Biochemist: A phenylalanine at the end of a helix sits at the heart of this site on YunG, an uncharacterized Bacillus subtilis protein. The binder is an antibody Fv, numbered sequentially along each chain.

Target: MEHVKYILKQSWSRHSSSKWTEECPSCGQCGVTALVIQDHFGGTIFKTRVDESWHFYNSINGVVYDFTSEQFQAPIEYQHIPSSREEAFLDTNEEQYQHLREAFSRHMNSISEET

Starting Fv: VH: QVQLVQSGAEVKKPGSSVKVSCKASGYHILTHNIEWVRQAPGQGLEWMGIIVPLFDNPDYNQRFKGRVTITADESTSTAYMELSSLRSEDTAVYYCARVRPDSIIYPGLWGQGTLVTVSS VL: DIVMTQTPLSLSVTPGQPASISCRSSQSADEGGGANSFHWYLQKPGQSPQLLIYEVSNRDSGVPDRFSGSGSGTDFTLKISRVEAEDVGVYYCMQNIERKTTFGQGTKLEIK

Structure prediction before any mutation:
């Protein structure tokens, strides 16, 4: 769990979301992160309503993970509404997605290099 | 170069347990999901369960009713499958398999298999 | 529980002739993203299973183009346009939906 959070924090940038800042690396990253996590670990994408926007997160082996929850000032309500890659992709674009995907893969591979 | 290397064959008595190891060679176990599949003599393939090693997040085929435990050890880059309360019908070759590297959740790289024989 | 039913369970084919193996799922493969959950494996004698076709119709690397997959919903087919001696073994369909992986019973292919 802590490994994934660290890897994501190293992988997020303004190139995976225009809302990225050093103070909020996860800002604007929920759709693109849900896609990349599903690419590597499988599972399904859930969504919940936060204000007037959809917030995307993952369900893997029946366990819910929201890796971008730190962007929120207070706890949010998780409705666990089934979503899809198509819906999550509306929250990002191909350039941002490929950038995060490549960065995440690079940092994942550095785990193998430590051995 | 990338391979899964399993522990050797075992002979067990009914009621005991077996723990099969699956060492990731040429990559680190934390980077990909691992599935376990068994095959009784002359029979088909039976899915036992999966683990996401990075999350320590297993899931199991309910047919085994809590007799199976799947774990991964970061320090040795090794996954394990333990089957308890062994019966003669658990005699099988046990395989570990890694999902493909392109983020698909189906097996693409298989270990060599481990024969477990349960006899009284 | 998902049940995968293969037909035939055994197939004896003259070299150079076509072969066809059917697989029926008790639950649609289209759930959770369409046909991406359905795959074919070959286990040659004395070997571990190997991936043959992924996501219904995509051949894995190194798989000859005489192998093709098709299907949708609950019905899927593996075809070999011209069977060769190296194709002997047991063919399994496999489906992974909602965190579950299920194999068919297998189809043994033999050469006449």
């Amino acid at each position: 769990m802590e490994h994934v959070k660290y890897i994501l924090k190293q992988s997020w940038s303004r190139h995976s979301s225009s809302k990225w800042t050093e103070e909020c690396p996860s800002c604007g990253q929920c759709g693109v992160t849900a896609l990349v996590i599903q690419d590597h670990f499988g599972g399904t994408i859930f969504k919940t309503r936060v204000d007037e926007s959809w917030h995307f997160y993952n369900s893997i082996n029946g366990v819910v993970y929201d890796f971008t929850s730190e962007q929120f000032q207070a706890p949010i309500e998780y409705q666990h509404i089934p979503s899809s890659r198509e819906e999550a992709f509306l929250d990002t674009n191909e350039e941002q997605y490929q950038h995060l995907r490549e960065a995440f893969s690079r940092h994942m591979n550095s785990i193998s290099e430590e051995t | 170069q990338v391979q899964l290397v399993q522990s050797g064959a075992e002979v067990k008595k009914p009621g005991s347990s077996v723990k099969v190891s699956c060492k990731a060679s040429g990559y680190h176990i934390l980077t990909h999901n691992i599935e376990w599949v068994r095959q009784a003599p002359g029979q088909g393939l039976e899915w036992m369960g999966i683990i996401v090693p990075l999350f320590d997040n297993p899931d199991y085929n309910q047919r085994f009713k809590g007799r199976v435990t799947i774990t991964a050890d970061e320090s040795t880059s090794t996954a394990y499958m333990e089957l308890s309360s062994l019966r003669s019908e658990d005699t099988a070759v046990y395989y570990c398999a890694r999902v493909r590297p392109d983020s698909i959740i189906y097996p693409g790289l298989w270990g060599q298999g481990t024969l477990v024989t349960v006899s009284s | 529980d998902i049940v995968m039913t293969q037909t035939p369970l055994s197939l004896s084919v003259t070299p150079g002739q076509p072969a066809s193996i059917s697989c029926r799922s008790s639950q649609s493969a289209d759930e959770g993203g369409g046909a991406n959950s359905f795959h074919w494996y070959l286990q040659k004698p004395g070997q571990s299973p190997q991936l043959l076709i992924y996501e219904v119709s995509n051949r894995d690397s190194g798989v000859p183009d005489r192998f093709s997959g098709s299907g949708s919903g609950t019905d899927f087919t593996l075809k070999i346009s011209r069977v060769e001696a190296e194709d002997v073994g047991v063919y399994y369909c496999m489906q992974n939906i909602e965190r579950k992986t299920t194999f068919g019973q297998g189809t043994k292919l033999e050469i006449k």

How do they meet?

Structural biologist: All structures and binding outcomes here are predictions, unsupported by measurement. That phenylalanine, target Phe41, lies against heavy-chain Val52, Leu54 and Phe55 in CDR-H2. CDR-H1 rests on the target helix bearing Met108, Ile111 and Ser112.

Biochemist: What does heavy-chain Asn57→Thr do?

Structural biologist: Computed binding goes down, so Asn stays. This CDR-H2 position still hydrogen-bonds to target Asn61 and Tyr65, but loses its bond to the Ile60 backbone, perhaps beyond threonine's reach.

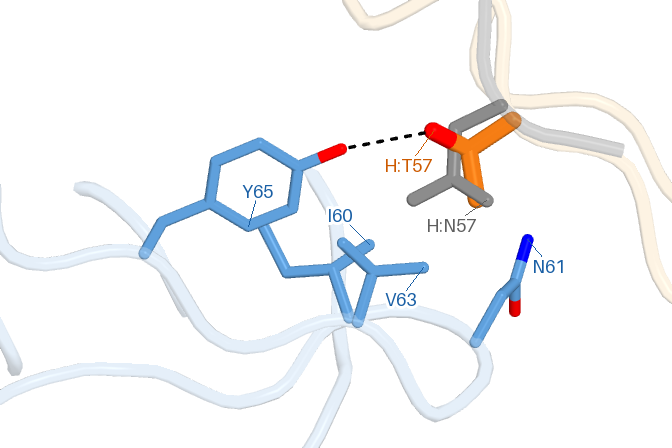
Heavy-chain Asn57→Thr, with the old side chain gray, the new one orange, and target Ile60, Asn61 and Tyr65 blue. Only one of the repeated predictions is pictured each time, with dashes for its possible hydrogen bonds; a bond that most other predictions lack is treated as absent in the text.

Biochemist: And heavy-chain Asp102→Ser?

Structural biologist: This variant is predicted to bind more tightly and becomes the baseline. The CDR-H3 aspartate only grazes target Asp39, whereas serine forms a backbone-to-backbone hydrogen bond with it. Removing repulsion between like charges probably lets the loop approach.

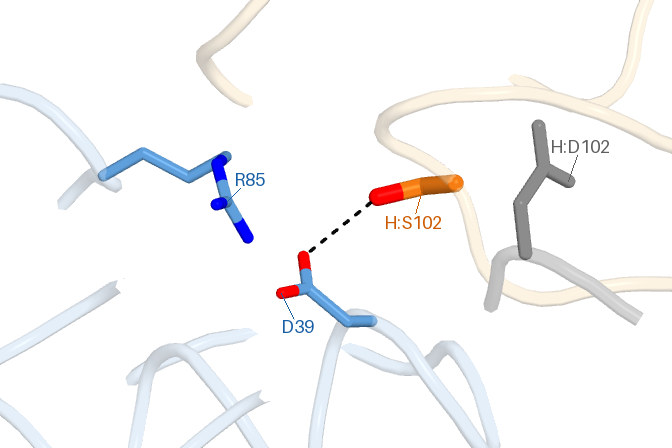
Heavy-chain Asp102→Ser near target Asp39 and Arg85, with the old binder overlaid on the new pose.

Biochemist: What about heavy-chain Leu30→Gln and Thr31→Ile with light-chain Arg99→His?

Structural biologist: That is a far poorer predicted binder, and none is kept. Heavy-chain Gln30 gives up leucine's contact with target Ile111, and neighboring His28 loses its packing on that helix, although Ile31 spreads along it. Light-chain His99 meets target Gly42. Disturbed CDR-H1 packing may be responsible, but no mutation is isolated.

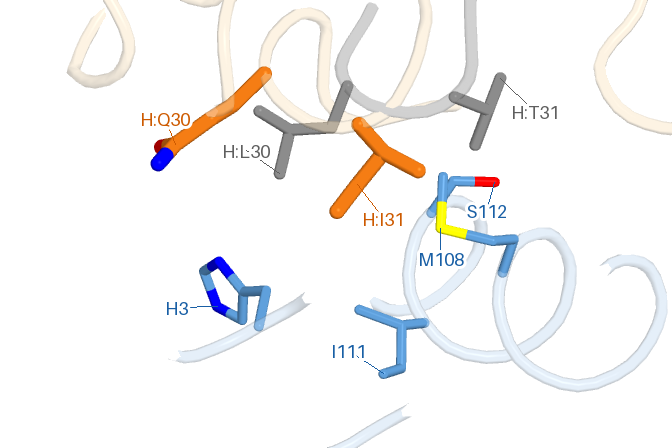
Heavy-chain Leu30→Gln and Thr31→Ile beside target His3, Met108, Ile111 and Ser112.

Biochemist: How does heavy-chain Arg100→His fare?

Structural biologist: It is inferior by the score, so Arg remains. Neither residue steadily touches the target, but heavy-chain Ser102 loses its bond to target Asp39, suggesting an indirect effect on CDR-H3 shape.

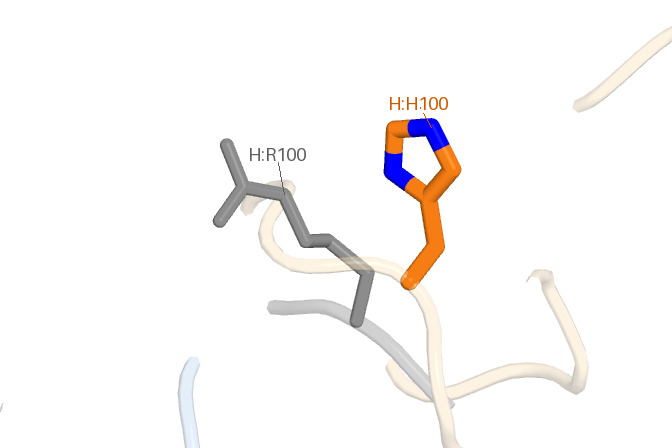
Heavy-chain Arg100→His, with no target residue close enough to draw.

Biochemist: And next door, heavy-chain Pro101→Asn?

Structural biologist: It is predicted to bind worse and is dropped. Asparagine rests against target His40, which proline only brushes, yet the bond from heavy-chain Ser102 to target Asp39 disappears again. Proline's rigidity may help position that backbone.

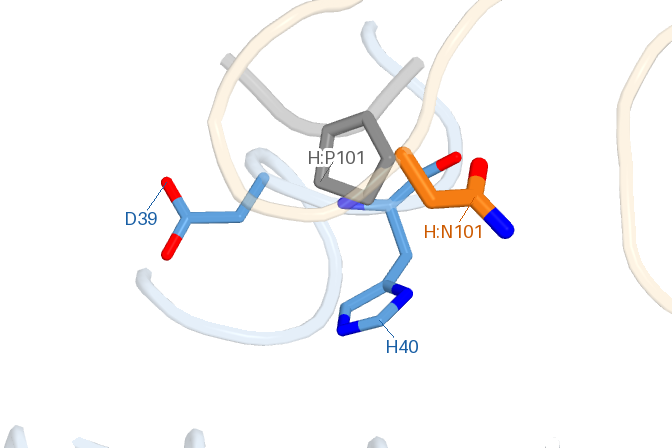
Heavy-chain Pro101→Asn beside target Asp39 and His40.

Biochemist: What comes of heavy-chain Ser103→Pro with light-chain Glu98→Asn and Arg99→Asn?

Structural biologist: Computed binding goes up, and all three enter the baseline. In CDR-L3, Asn98 reaches target Gly43 and Thr44, where glutamate has no steady contact. Light-chain Arg99 merely skims target Asn61; asparagine hydrogen-bonds to it and to the Phe41 backbone, and lies against Gly42. Heavy-chain Pro103 makes no steady contact here. Short amides seem to suit this stretch of backbone, though the credit cannot be divided.

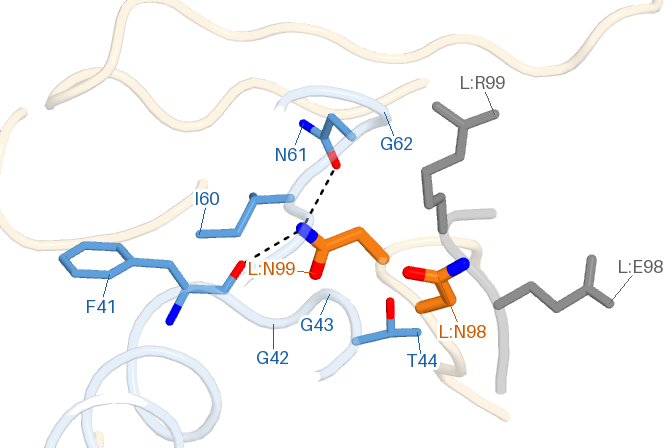
Light-chain Glu98→Asn and Arg99→Asn near target Phe41, Gly42, Gly43, Thr44 and Asn61.

Biochemist: What about heavy-chain Ile105→Tyr with light-chain Gly32→Tyr?

Structural biologist: Predicted binding is about level, so neither is kept. Heavy-chain Tyr105 hydrogen-bonds to target His40 and touches target Ser105, but forfeits isoleucine's contact with Asp39, possibly an even trade. The light-chain tyrosine finds no steady partner.

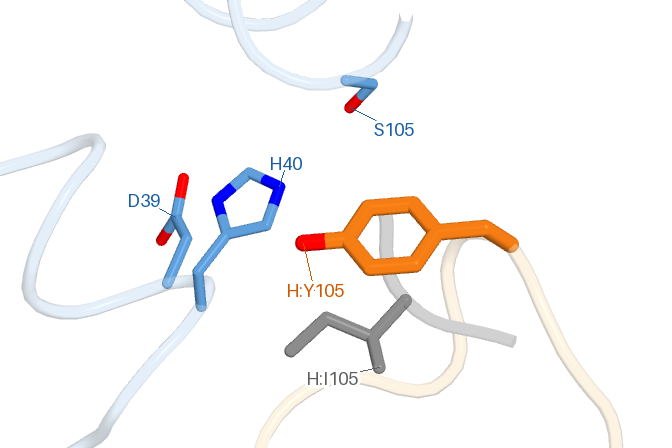
Heavy-chain Ile105→Tyr with target Asp39, His40 and Ser105.

Biochemist: And heavy-chain Asn57→Leu?

Structural biologist: It is comparable by the score, and Asn stays. Leucine cannot make asparagine's side-chain hydrogen bonds, but nestles among target Ile60, Asn61, Val63 and Tyr65. That nonpolar contact may compensate in a way the smaller threonine cannot.

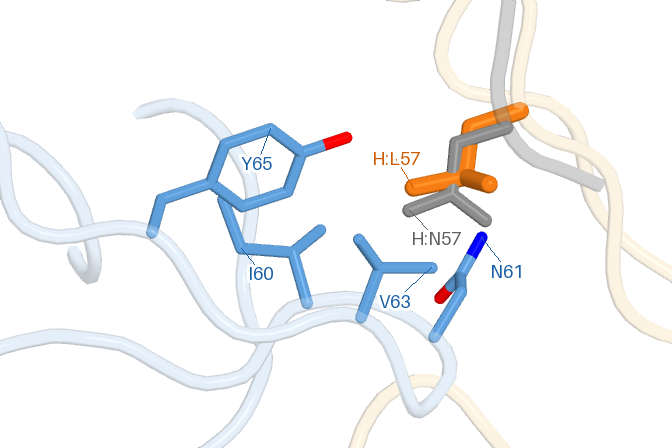
Heavy-chain Asn57→Leu among target Ile60, Asn61, Val63 and Tyr65.

Biochemist: How do heavy-chain Leu54→Ile and Ile105→Pro do?

Structural biologist: The pair is predicted to bind slightly better and is carried forward. Ile54 meets the same target residues as leucine: His3, Val4, Phe41 and Met108. Pro105 keeps target Asp39 and exchanges His40 for Gly42. A closer fit or a stiffer loop could explain it; the contacts don't say which.

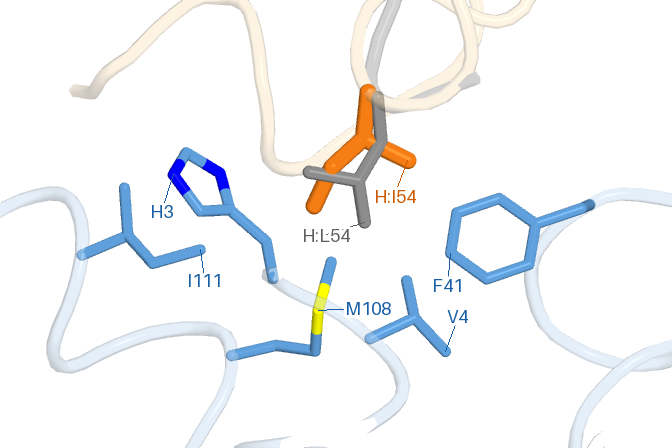
Heavy-chain Leu54→Ile against target His3, Val4, Phe41 and Met108.

Biochemist: What of heavy-chain Val99→Pro with light-chain Ala35→Tyr?

Structural biologist: Computed binding hardly moves, and the baseline stands. The CDR-L1 tyrosine leans on target Arg85, which alanine scarcely reaches. Heavy-chain position 99 stays off the target, but CDR-H3 loses backbone bonds to target Asp39 and Arg85, perhaps cancelling any benefit.

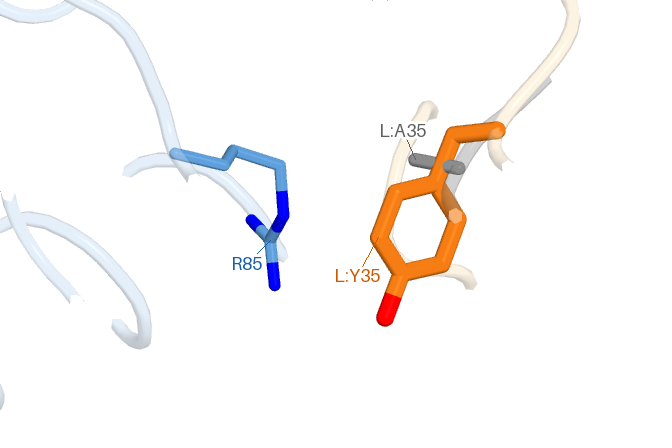
Light-chain Ala35→Tyr beside target Arg85.

Biochemist: And heavy-chain His28→Thr with Pro105→Gly?

Structural biologist: The variant roughly ties by the score and is set aside. Thr28 still touches target Ser112, but loses histidine's backbone bond there and its contact with Ile111. Gly105 only grazes target Asp39. A backbone bond gained between heavy-chain Ile54 and target Met1 may offset this.

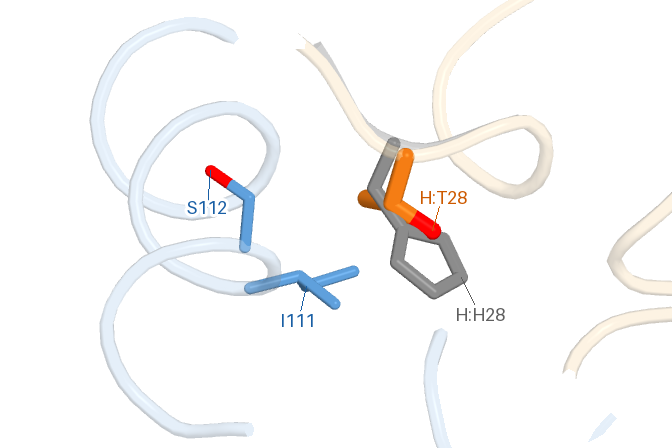
Heavy-chain His28→Thr near target Ile111 and Ser112.

Biochemist: How about heavy-chain His28→Met with light-chain Gly32→Lys?

Structural biologist: It is a similar predicted binder, so neither is adopted. Methionine preserves histidine's contacts with target Ile111 and Ser112 and adds Thr115, suggesting the ring is dispensable. The lysine makes no lasting contact, despite target Glu86 nearby.

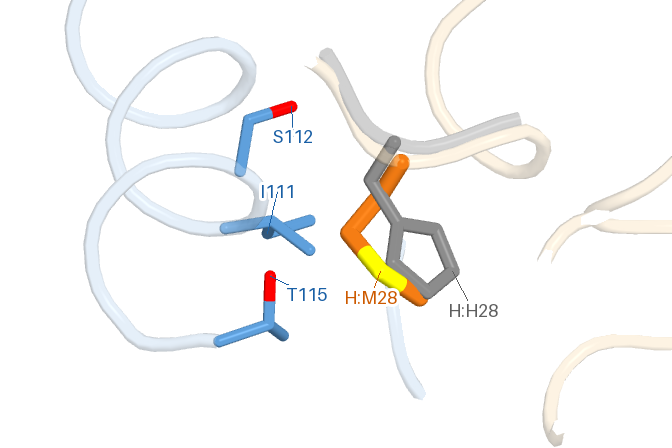
Heavy-chain His28→Met alongside target Ile111, Ser112 and Thr115.

Biochemist: What does light-chain Asn99→Pro do?

Structural biologist: It is predicted to bind slightly more weakly, so Asn remains. Proline has no hydrogen-bond donor, and the links to target Phe41, Gly42 and Asn61 all vanish. They appear to contribute, if modestly.

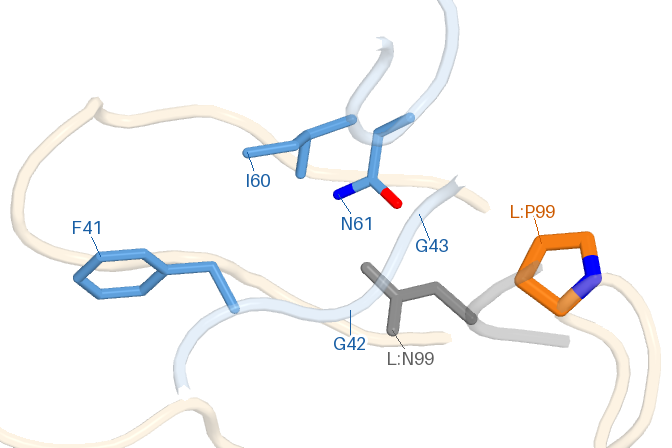
Light-chain Asn99→Pro near target Phe41, Gly42 and Asn61.

Biochemist: And heavy-chain Ser102→Thr, Pro103→Gly and Pro105→Arg?

Structural biologist: Computed binding is essentially unchanged, and the baseline holds. The backbone bonds from Ser102 to target Asp39 and from Pro103 to target Arg85 go. Instead, heavy-chain Arg105 bonds to the target Gln38 backbone, while Thr102 touches target His40 and heavy-chain Pro101 bonds to it. One polar network seems to replace another.

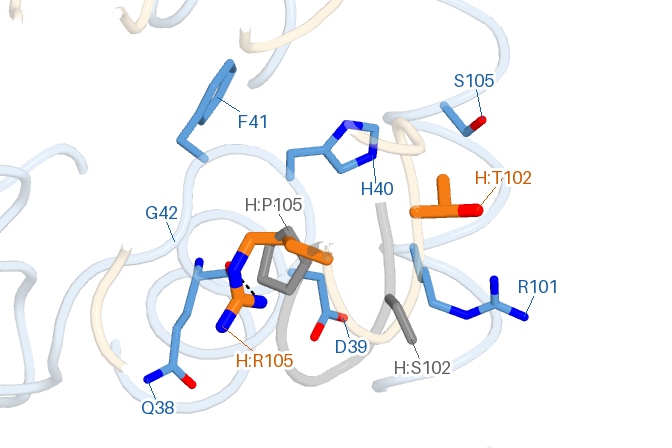
Heavy-chain Ser102→Thr and Pro105→Arg with target Gln38, Asp39, His40 and Gly42.

Biochemist: What about heavy-chain Pro103→Tyr?

Structural biologist: It is predicted to bind about equally well, and Pro stays. Where proline has a backbone bond to target Arg85, tyrosine lies against that arginine and hydrogen-bonds to it and Gln38. Contacts with target Ile111 and Gly42 are lost elsewhere, which may balance the gain.

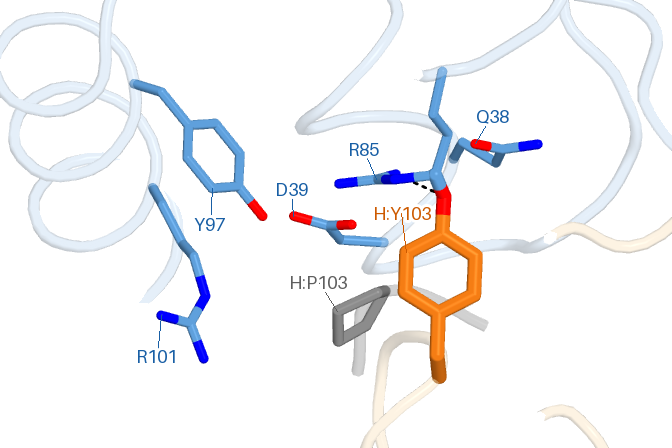
Heavy-chain Pro103→Tyr near target Gln38, Asp39 and Arg85.

Biochemist: Which design ranks highest overall?

Structural biologist: The one with heavy-chain Leu54→Ile, Asp102→Ser, Ser103→Pro and Ile105→Pro, plus light-chain Glu98→Asn and Arg99→Asn. It is far superior to the start by the score, and its interface is modelled with confidence.

Its sequence: VH: QVQLVQSGAEVKKPGSSVKVSCKASGYHILTHNIEWVRQAPGQGLEWMGIIVPIFDNPDYNQRFKGRVTITADESTSTAYMELSSLRSEDTAVYYCARVRPSPIPYPGLWGQGTLVTVSS VL: DIVMTQTPLSLSVTPGQPASISCRSSQSADEGGGANSFHWYLQKPGQSPQLLIYEVSNRDSGVPDRFSGSGSGTDFTLKISRVEAEDVGVYYCMQNINNKTTFGQGTKLEIK

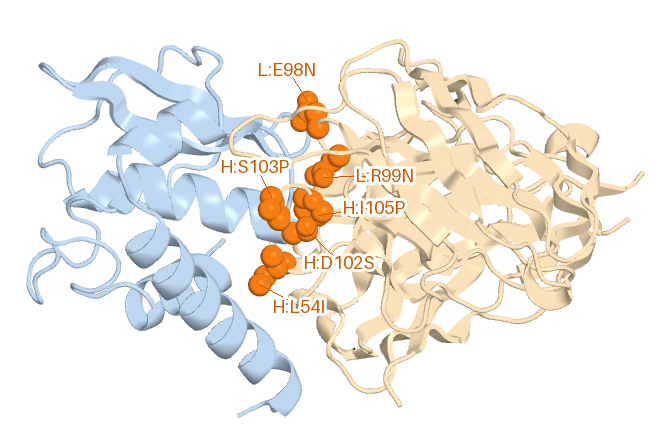
The whole final complex, with the target pale blue, the binder pale orange, and side chains differing from the start as orange spheres.

Biochemist: So what does this target want from a binder?

Structural biologist: The predictions favor a hydrophobic cluster around target Phe41, supplied by heavy-chain Val52, Ile54 and Phe55, with heavy-chain Leu30 and Thr31 against target Ile111. Around it they favor short amides: heavy-chain Asn33 and light-chain Asn99 both bond to the target Phe41 backbone, though Asn33, like Val52 and Phe55, is never varied. Heavy-chain position 57 accepts asparagine's hydrogen bonds or leucine's packing.

In CDR-H3 they favor keeping Arg100 and Pro101, with a small neutral residue at 102; positions 103 and 105 are more tolerant. They argue against an acid facing target Asp39, threonine at heavy-chain 57, the combination of heavy-chain Gln30 and Ile31 with light-chain His99, and, mildly, proline at light-chain 99. Bulkier side chains at the rim can add contacts without improving predicted binding.